Mutational analysis of a minibinder designed against IsdG

The target is the heme-degrading monooxygenase IsdG from Bacillales.

Target sequence: MIVVQNKFQTKKGFGEKMGAAFTKNDLETFKGFIRVEVLLTQGVEETDELSVNMYWEDKESFETWRNSDSFKKSHARPAEGSSEAKTESPIISNKISIFDVVAVKEGAVTK

Starting binder sequence: SKLYNAQRDVVDMLMDFMEKFSHLSSQEQLDIQKLMVEDVQERINEFDLSEEEKERFNEFLDKIKEKLEELIREGSPDALDEFRKFLKRLMQ

Predicted complex (target, then binder):
């Protein structure tokens, strides 16, 4: 079991709004998908920190979803066209990490 | 013009997002871009534009949101390529 984490830094308020996008999908139809968690870090005052944690049985299951027919990647180079004035993106940065799940302990919260 | 520059800045932001976040699914990218456009609309008064120019800018942003909503509903595997073509055509 692995976790694929995409951790975003955004302007304050935007990360929380963005979180719903990561559950508006058909992930549950893919073999090896376990669950997705979308976490907003508490106590961050100047920005939002949003962690999207996808749980997969293995890396192969994740890669099958990443390569699905409904997703098309483009590597086209952007043409020059930036003006000197820019609208600042509300998304500051992200980092992708992949974890092996080495231990799990379940609670009795849901009976 | 100030209006054209604001419009181009938004298109450039959306194009840059699709380039940098190509690892997200097409649906994730479309949903997030809709939120990015709504964020610009919420900040419309921060732009150095006249009231008439702000009205035209909102109309421009509404056109982008309408296209995003259409592409989200359709769910085509070509949705992002169609959106890039739309943005390029919109700036002609």
């Amino acid at each position: 079991m692995i976790v694929v984490q995409n951790k975003f830094q955004t302007k304050k308020g935007f990360g929380e709004k963005m979180g719903a996008a990561f559950t508006k999908n058909d992930l549950e139809t893919f073999k090896g998908f376990i669950r997705v968690e979308v976490l907003l870090t508490q106590g961050v005052e100047e920005t939002d920190e949003l962690s999207v944690n996808m749980y997969w049985e293995d890396k192969e299951s994740f890669e099958t979803w990443r390569n699905s027919d409904s997703f098309k990647k483009s590597h086209a180079r952007p043409a020059e066209g930036s003006s000197e004035a820019k609208t600042e993106s509300p998304i500051i940065s992200n980092k992708i990490s992949i974890f092996d799940v080495v231990a799990v302990k379940e609670g009795a919260v849901t009976k | 013009s100030k209006l054209y520059n604001a419009q181009r800045d938004v298109v450039d932001m959306l194009m840059d997002f699709m380039e940098k976040f190509s690892h997200l699914s097409s649906q994730e990218q479309l949903d997030i871009q809709k939120l990015m456009v709504e964020d610009v609309q919420e900040r419309i008064n921060e732009f150095d534009l006249s009231e008439e120019e702000k009205e035209r800018f909102n109309e421009f942003l509404d056109k982008i949101k309408e296209k995003l909503e259409e592409l989200i509903r359709e769910g085509s595997p070509d949705a992002l390529d169609e959106f890039r073509k739309f943005l390029k055509r919109l700036m002609q």

All structures and effects described here come from computational prediction of the interface, and none has been measured.

The first design carries Phe17→Tyr/Glu19→Asp/Leu24→Arg. In binder helix 1, Phe17 rests against target Ile91 and Glu19 grazes target Pro78, while Leu24, in the following loop, contacts target Phe22. Predicted affinity is lower, and the starting design is kept. Tyr17 and Arg24 retain those partners, but binder Phe21 loses its contact with target Ile91. A charged arginine beside an aromatic surface is a plausible cause, although the three mutations cannot be separated.

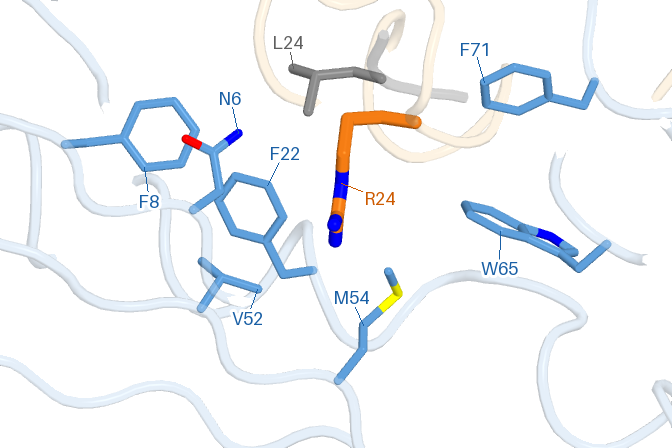
Leu24→Arg near target Phe8, Phe22 and Trp65, with the old side chain gray, the new one orange and target residues blue. Only one of the repeated predictions is pictured each time, with dashes for its possible hydrogen bonds; the text goes by what most predictions agree on, which may be fewer bonds.

Phe47→Gln alters a binder loop residue that only brushes target Thr87. Predicted binding is essentially unchanged, and the mutation is not carried forward. Gln47 makes no lasting contact with the target, which suggests that the aromatic ring contributes little to the interface.

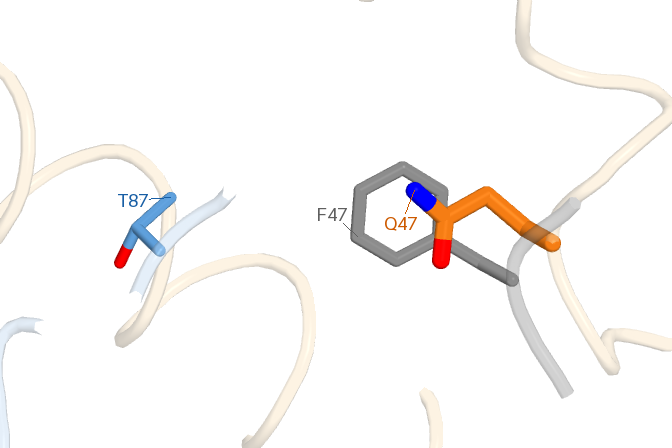
Phe47→Gln with target Thr87.

Asp31→Trp/Leu35→Ile/Met36→Val changes binder helix 2, where Asp31 touches target Ala21, Leu35 touches target Phe14, and Met36 meets target Phe14 and Pro90. The combination is expected neither to help nor to hurt, and is dropped. These contacts persist, with Trp31 also reaching target Lys24 and Ile35 target Lys17. Elsewhere, the binder gains hydrogen bonds to target Ser70 and Ser74. Branched aliphatic residues seem acceptable beside target Phe14, though gains and losses could be cancelling.

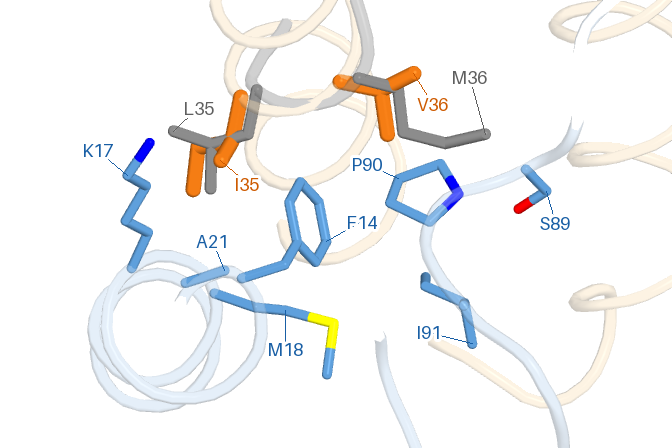
Leu35→Ile/Met36→Val with target Phe14, Lys17 and Pro90.

In Arg8→Asn/Ile32→Lys, the original Arg8 has no consistent target partner, whereas Ile32 in helix 2 lies against target Met18 and Phe22. The pair is predicted to weaken binding greatly. The binder can no longer be placed reliably on the target, so its new contacts are unknown. A likely explanation is the loss of isoleucine's fit to a hydrophobic patch, compounded by the cost of removing a lysine's charge from water.

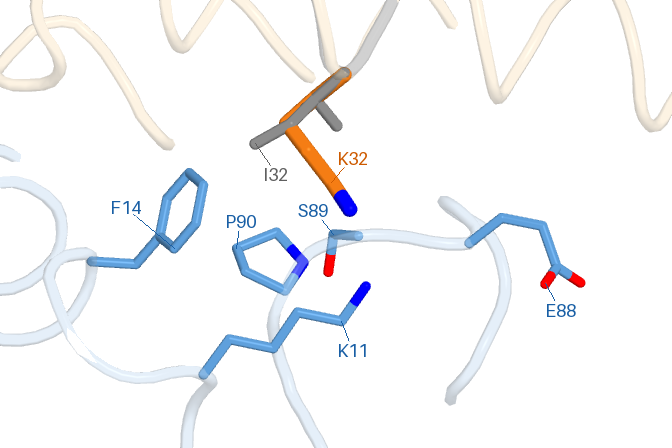
Ile32→Lys with target Lys11, Phe14 and Pro90, the old binder superimposed on the new pose.

Ile32→Met/Leu35→Val replaces the helix 2 residues that cover target Met18, Phe22 and Phe14. Predicted affinity is much lower, and the starting sequence remains the best design so far. The binding geometry is too uncertain to interpret. Both replacements are hydrophobic, so shape probably matters as well: flexible methionine may fit less well than branched isoleucine, or valine may be too short to cover target Phe14.

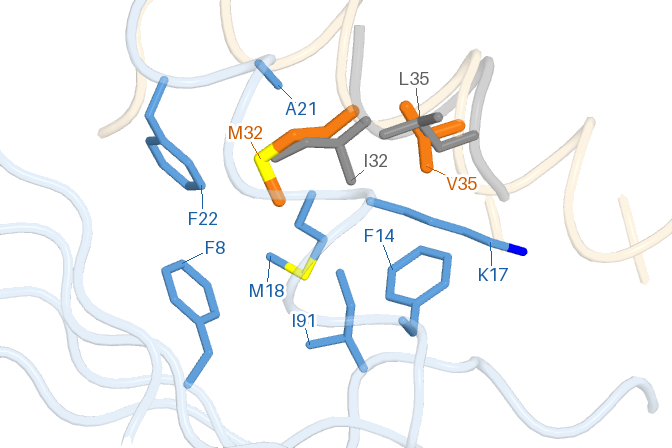
Ile32→Met/Leu35→Val with target Phe14, Met18 and Phe22.

Asp9→Glu lengthens an acidic side chain in helix 1 that lies against the target loop residues Lys86 and Thr87. It has no appreciable effect on predicted affinity and is not retained. Glu9 stays against target Lys86 and hydrogen bonds to target Thr87, while binder Asp81 gains a hydrogen bond to target Ser74. Such bonds may offer little net benefit because they replace bonds to water.

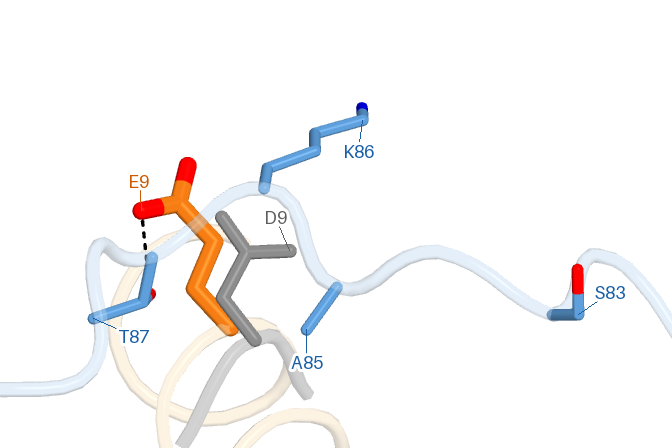
Asp9→Glu with target Ala85, Lys86 and Thr87.

Asp9→Asn/Glu28→Asp removes the charge next to target Lys86 and Thr87 and shortens a helix 2 residue that touches target Phe22. The design is predicted to bind about as well as the start and is set aside. Asn9 keeps only a marginal contact with target Lys86. Asp28 still meets target Phe22 and adds a hydrogen bond to target Asn25, and binder Ser26 bonds to target Asp69. Neither the charge at position 9 nor the length at position 28 appears essential.

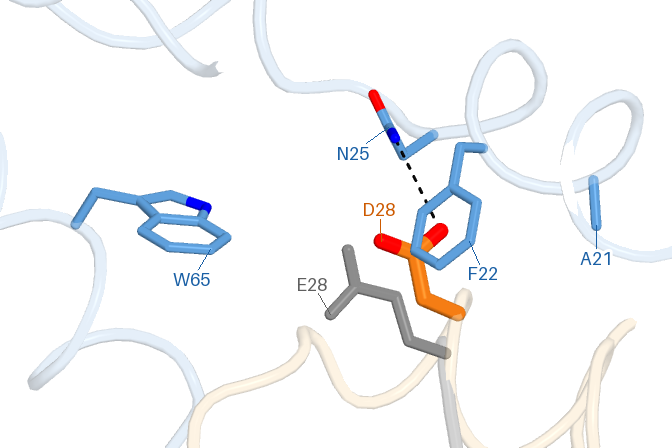
Glu28→Asp with target Phe22, Asn25 and Trp65.

Ser22→Gly/His23→Asn falls in the loop after binder helix 1. Ser22 grazes target Lys73, and His23 hydrogen bonds to target Asn6 while leaning on target Ile96. Expected binding stays about the same, and neither mutation is kept. Asn23 lacks the hydrogen bond and only skims target Arg66 and Ile96, which suggests that the histidine's contacts are not a major anchor.

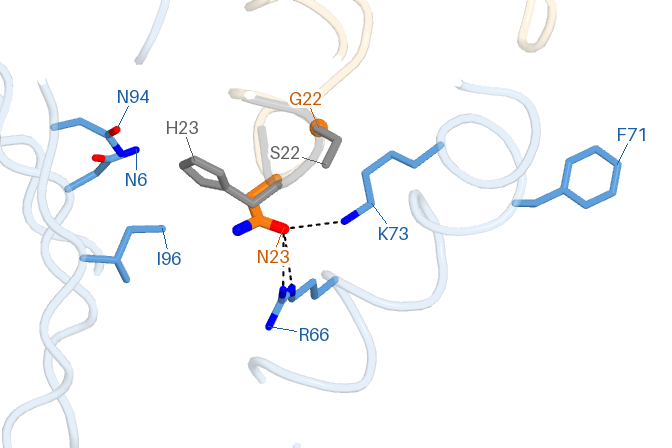
Ser22→Gly/His23→Asn with target Asn6, Arg66, Lys73 and Ile96.

Phe47→Ser puts a small polar residue in place of the loop phenylalanine that lightly touches target Thr87. The mutation is predicted to be neutral and is not adopted. Like glutamine, serine has no persistent target partner here, consistent with a position at the margin of the interface.

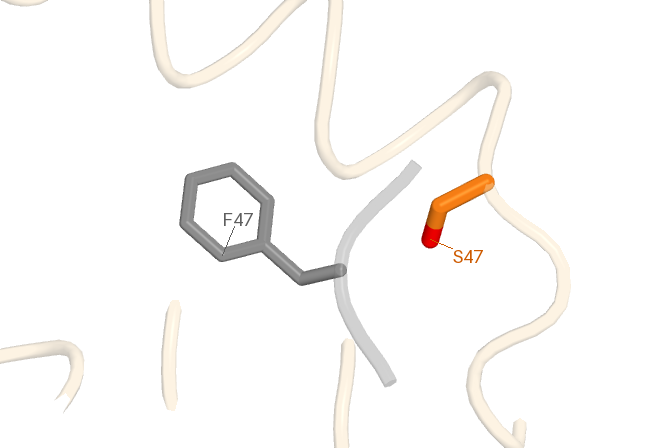
Phe47→Ser, with the old binder superimposed on the new pose and no target residue near enough to draw.

Leu24→His/Ser25→Phe changes adjacent binder loop residues, of which Leu24 contacts target Phe22 and Ser25 just reaches target Trp65. Predicted affinity is similar, so the starting design stays. His24 preserves the contact with target Phe22 and hydrogen bonds to target Asn6, while Phe25 spreads across target Asn25, Leu27, Trp65 and Ser70. The contacts do not explain why this broader footprint brings no gain.

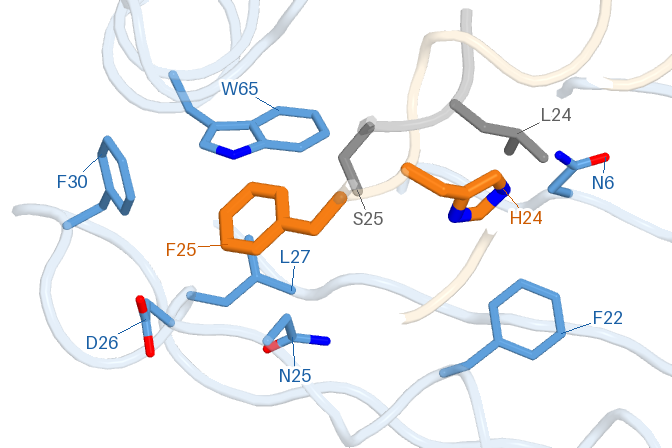
Leu24→His/Ser25→Phe with target Asn6, Phe22, Leu27 and Trp65.

His23→Tyr enlarges the loop residue that bonds to target Asn6 and touches target Ile96. No clear change in binding is predicted, and the mutation is left out. Tyr23 maintains both interactions and adds a hydrogen bond to target Asn94. These target strands seem to accommodate a larger ring without rewarding an extra polar contact.

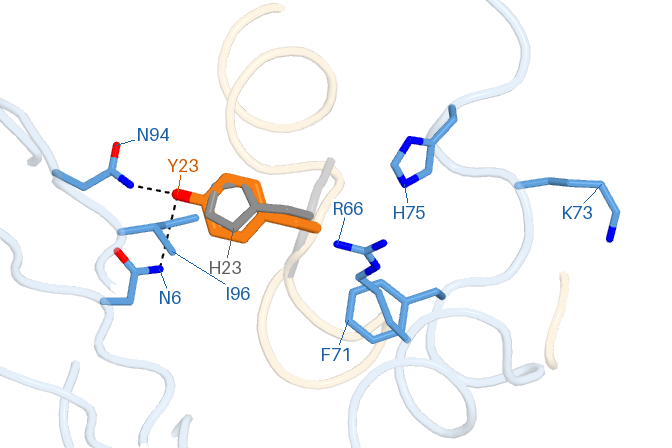
His23→Tyr with target Asn6, Asn94 and Ile96.

The next design is Arg8→Lys/Leu24→Ile/Asp78→Tyr. Of the original residues, Arg8 has no regular target contact, Leu24 meets target Phe22, and the loop residue Asp78 brushes target Lys72. Predicted affinity holds level, and the set is not carried forward. Lys8 and Tyr78 do not engage the target, and Ile24 now lies against target Phe8. Binder Phe21 exchanges target Phe8 for Ser93, while binder Met36 and Pro77 gain target Ile91 and Asp69, respectively. The packing appears to be redistributed with little net effect.

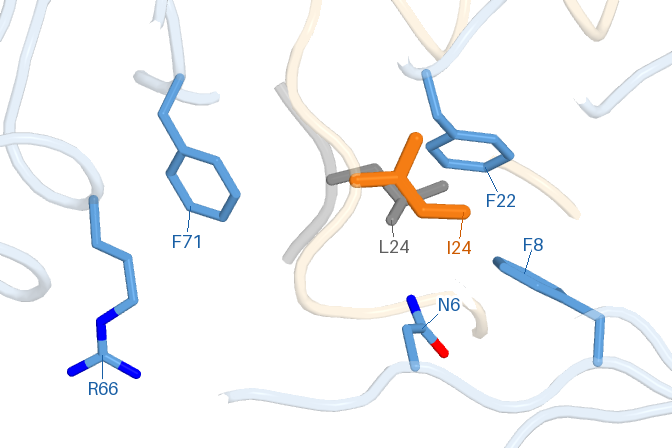
Leu24→Ile with target Phe8, Phe22 and Phe71.

Met36→Tyr introduces an aromatic ring at the helix 2 position facing target Phe14 and Pro90. This single mutation is expected to hurt binding severely and is discarded. Tyr36 touches the same residues, so the contacts alone do not account for the loss. Since valine is tolerated here in an earlier combination, the site may suit aliphatic side chains but have too little room for a rigid ring with a polar tip.

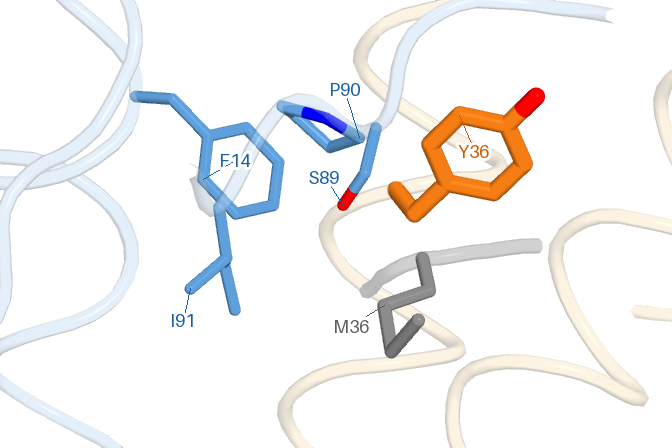
Met36→Tyr with target Phe14, Pro90 and Ile91.

Phe21→Tyr adds a hydroxyl to the helix 1 ring that sits against target Phe8, Ile91 and Asn94. It is predicted to strengthen binding, and this becomes the best design so far. Tyr21 has the same partners, leaving the gain without an obvious structural explanation. One possibility is that the ring preserves hydrophobic packing while the hydroxyl suits the more polar edge near target Asn94.

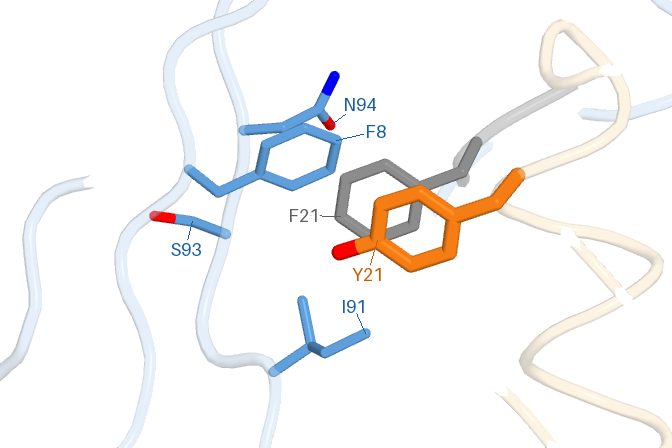
Phe21→Tyr with target Phe8, Ile91, Ser93 and Asn94.

Met15→Phe/His23→Phe is made on the Tyr21 background. Met15 in helix 1 has no stable contact with the target, and His23 engages target Asn6 and Ile96. Predicted affinity is higher, and both mutations join the best design so far. Phe23 gives up the hydrogen bond and lies against target Asn94 and Ile96, while Phe15 remains outside the interface. The benefit could come from nonpolar packing on the target strand or from an indirect effect of Phe15 on the binder's fold.

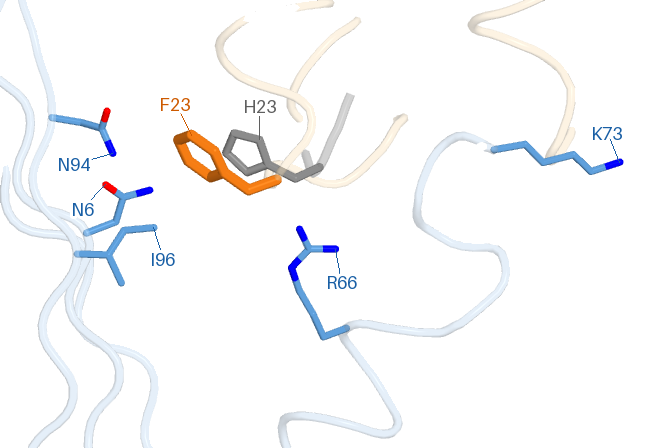
His23→Phe with target Asn6, Asn94 and Ile96.

Ile32→Leu/Met36→Arg/Asp39→Glu alters successive turns of helix 2. In the best design so far, Ile32 contacts target Met18, Ala21 and Phe22, Met36 contacts target Phe14 and Pro90, and Asp39 touches target Phe14 and forms a salt bridge with target Lys11. Predicted affinity falls sharply, and the mutations are rejected. No dependable arrangement of the complex emerges. Arginine at the hydrophobic position 36 is a likely liability, but leucine's different shape at position 32 or the longer acid at position 39 may contribute.

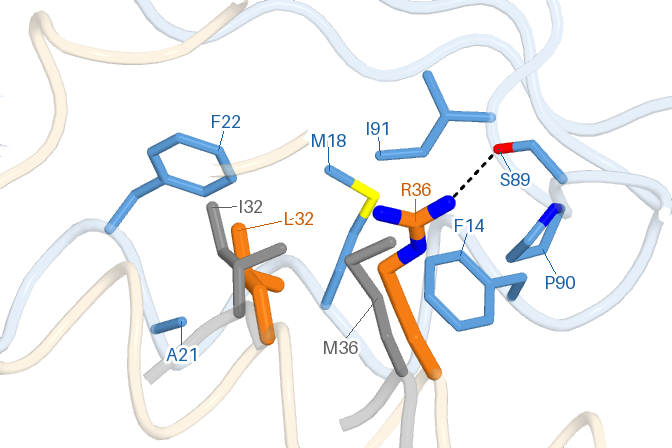
Ile32→Leu/Met36→Arg with target Phe14, Met18, Phe22 and Pro90.

Glu19→Arg/Phe23→His reverses a helix 1 charge that now pairs with target Arg77, and restores histidine where Phe23 touches target Asn94 and Ile96. Binding is expected to be about the same, so Glu19 and Phe23 stay. Arg19 loses the salt bridge and only grazes target Pro78. His23 hydrogen bonds to target Asn6 and Asn94, and binder Arg43 to the backbone of target Glu88. The salt bridge seems dispensable, and the result cautions against crediting the earlier gain to Phe23 alone.

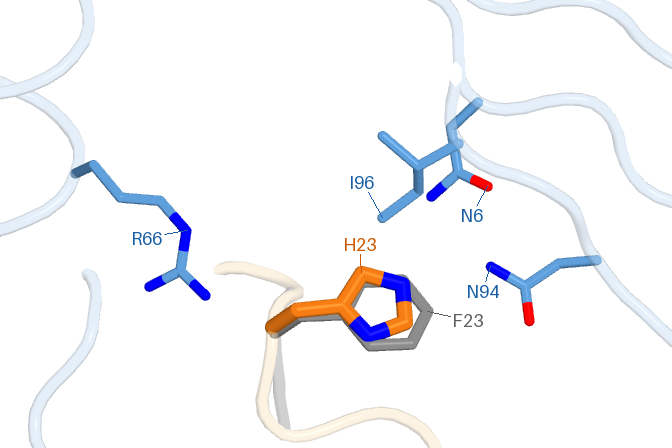
Phe23→His with target Asn6, Asn94 and Ile96.

Ser26→Thr/Asp31→Glu/Arg84→Leu involves binder helices 2 and 4. Ser26 hydrogen bonds to the backbone of target Ser70 through both its backbone and its side chain, Asp31 touches target Ala21, and Arg84 has no settled target partner. The combination is expected to help, and all three mutations are kept. Thr26 preserves the bonds to target Ser70, Glu31 retains target Ala21 and adds a salt bridge with target Lys24, and Leu84 lightly touches target Ser74 and Ala76. Glutamate's longer reach is a plausible reason for the gain, although no design isolates it.

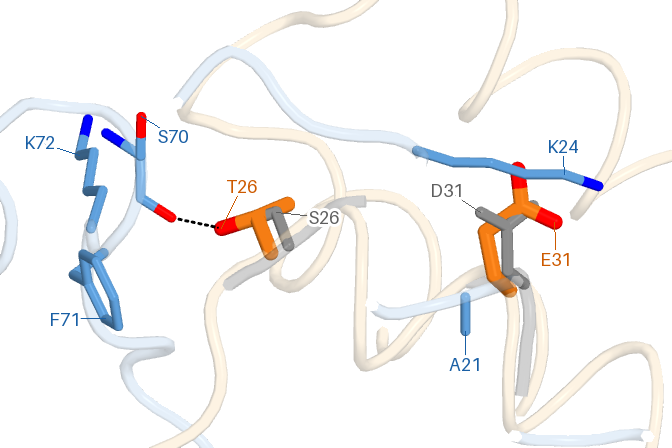
Ser26→Thr/Asp31→Glu with target Ala21, Lys24 and Ser70.

The best design overall carries Met15→Phe/Phe21→Tyr/His23→Phe/Ser26→Thr/Asp31→Glu/Arg84→Leu. Its predicted affinity is much higher than that of the start, and its interface is modelled with confidence.

Final binder sequence: SKLYNAQRDVVDMLFDFMEKYSFLSTQEQLEIQKLMVEDVQERINEFDLSEEEKERFNEFLDKIKEKLEELIREGSPDALDEFLKFLKRLMQ

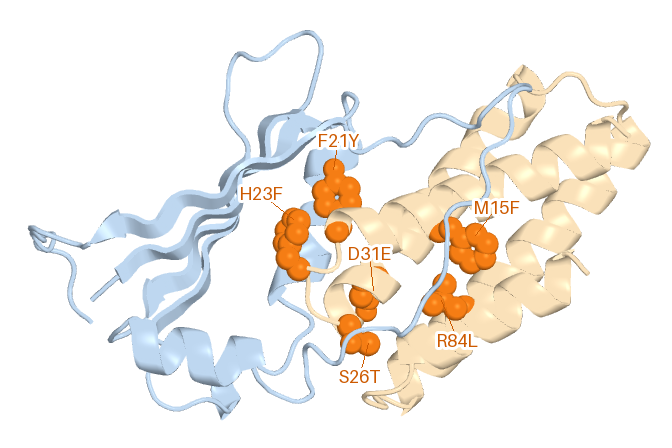
The final complex, with the target pale blue, the binder pale orange and side chains that differ from the start shown as orange spheres.

Against IsdG, the predictions favor a closely fitted hydrophobic center. Binder Ile32, Leu35 and Met36 form a nonaromatic ridge against target Phe14, Met18, Ala21, Phe22 and Pro90. Beside it, binder Phe17 and Tyr21 present rings to the surface formed by target Phe8, Ile91 and Asn94, and tyrosine at position 21 is the only mutation predicted to help when made alone. Position 23 accepts several side chains, with phenylalanine favored in combination with Phe15.

Around this center, the favored design has a small hydroxyl residue at position 26 bonded to the backbone of target Ser70, and acidic residues at positions 16, 31, 42 and 78 paired with target Lys86, Lys24, Lys17 and Lys72, respectively. Extra hydrogen bonds at positions 9, 23 and 28 bring no clear predicted gain, nor do polar replacements at position 47. The predictions argue against tyrosine at position 36 and, less directly, against positive charges at positions 24, 32 and 36. Ile32 is best left in place, since every design that replaces it, always alongside other mutations, is predicted to bind far more weakly.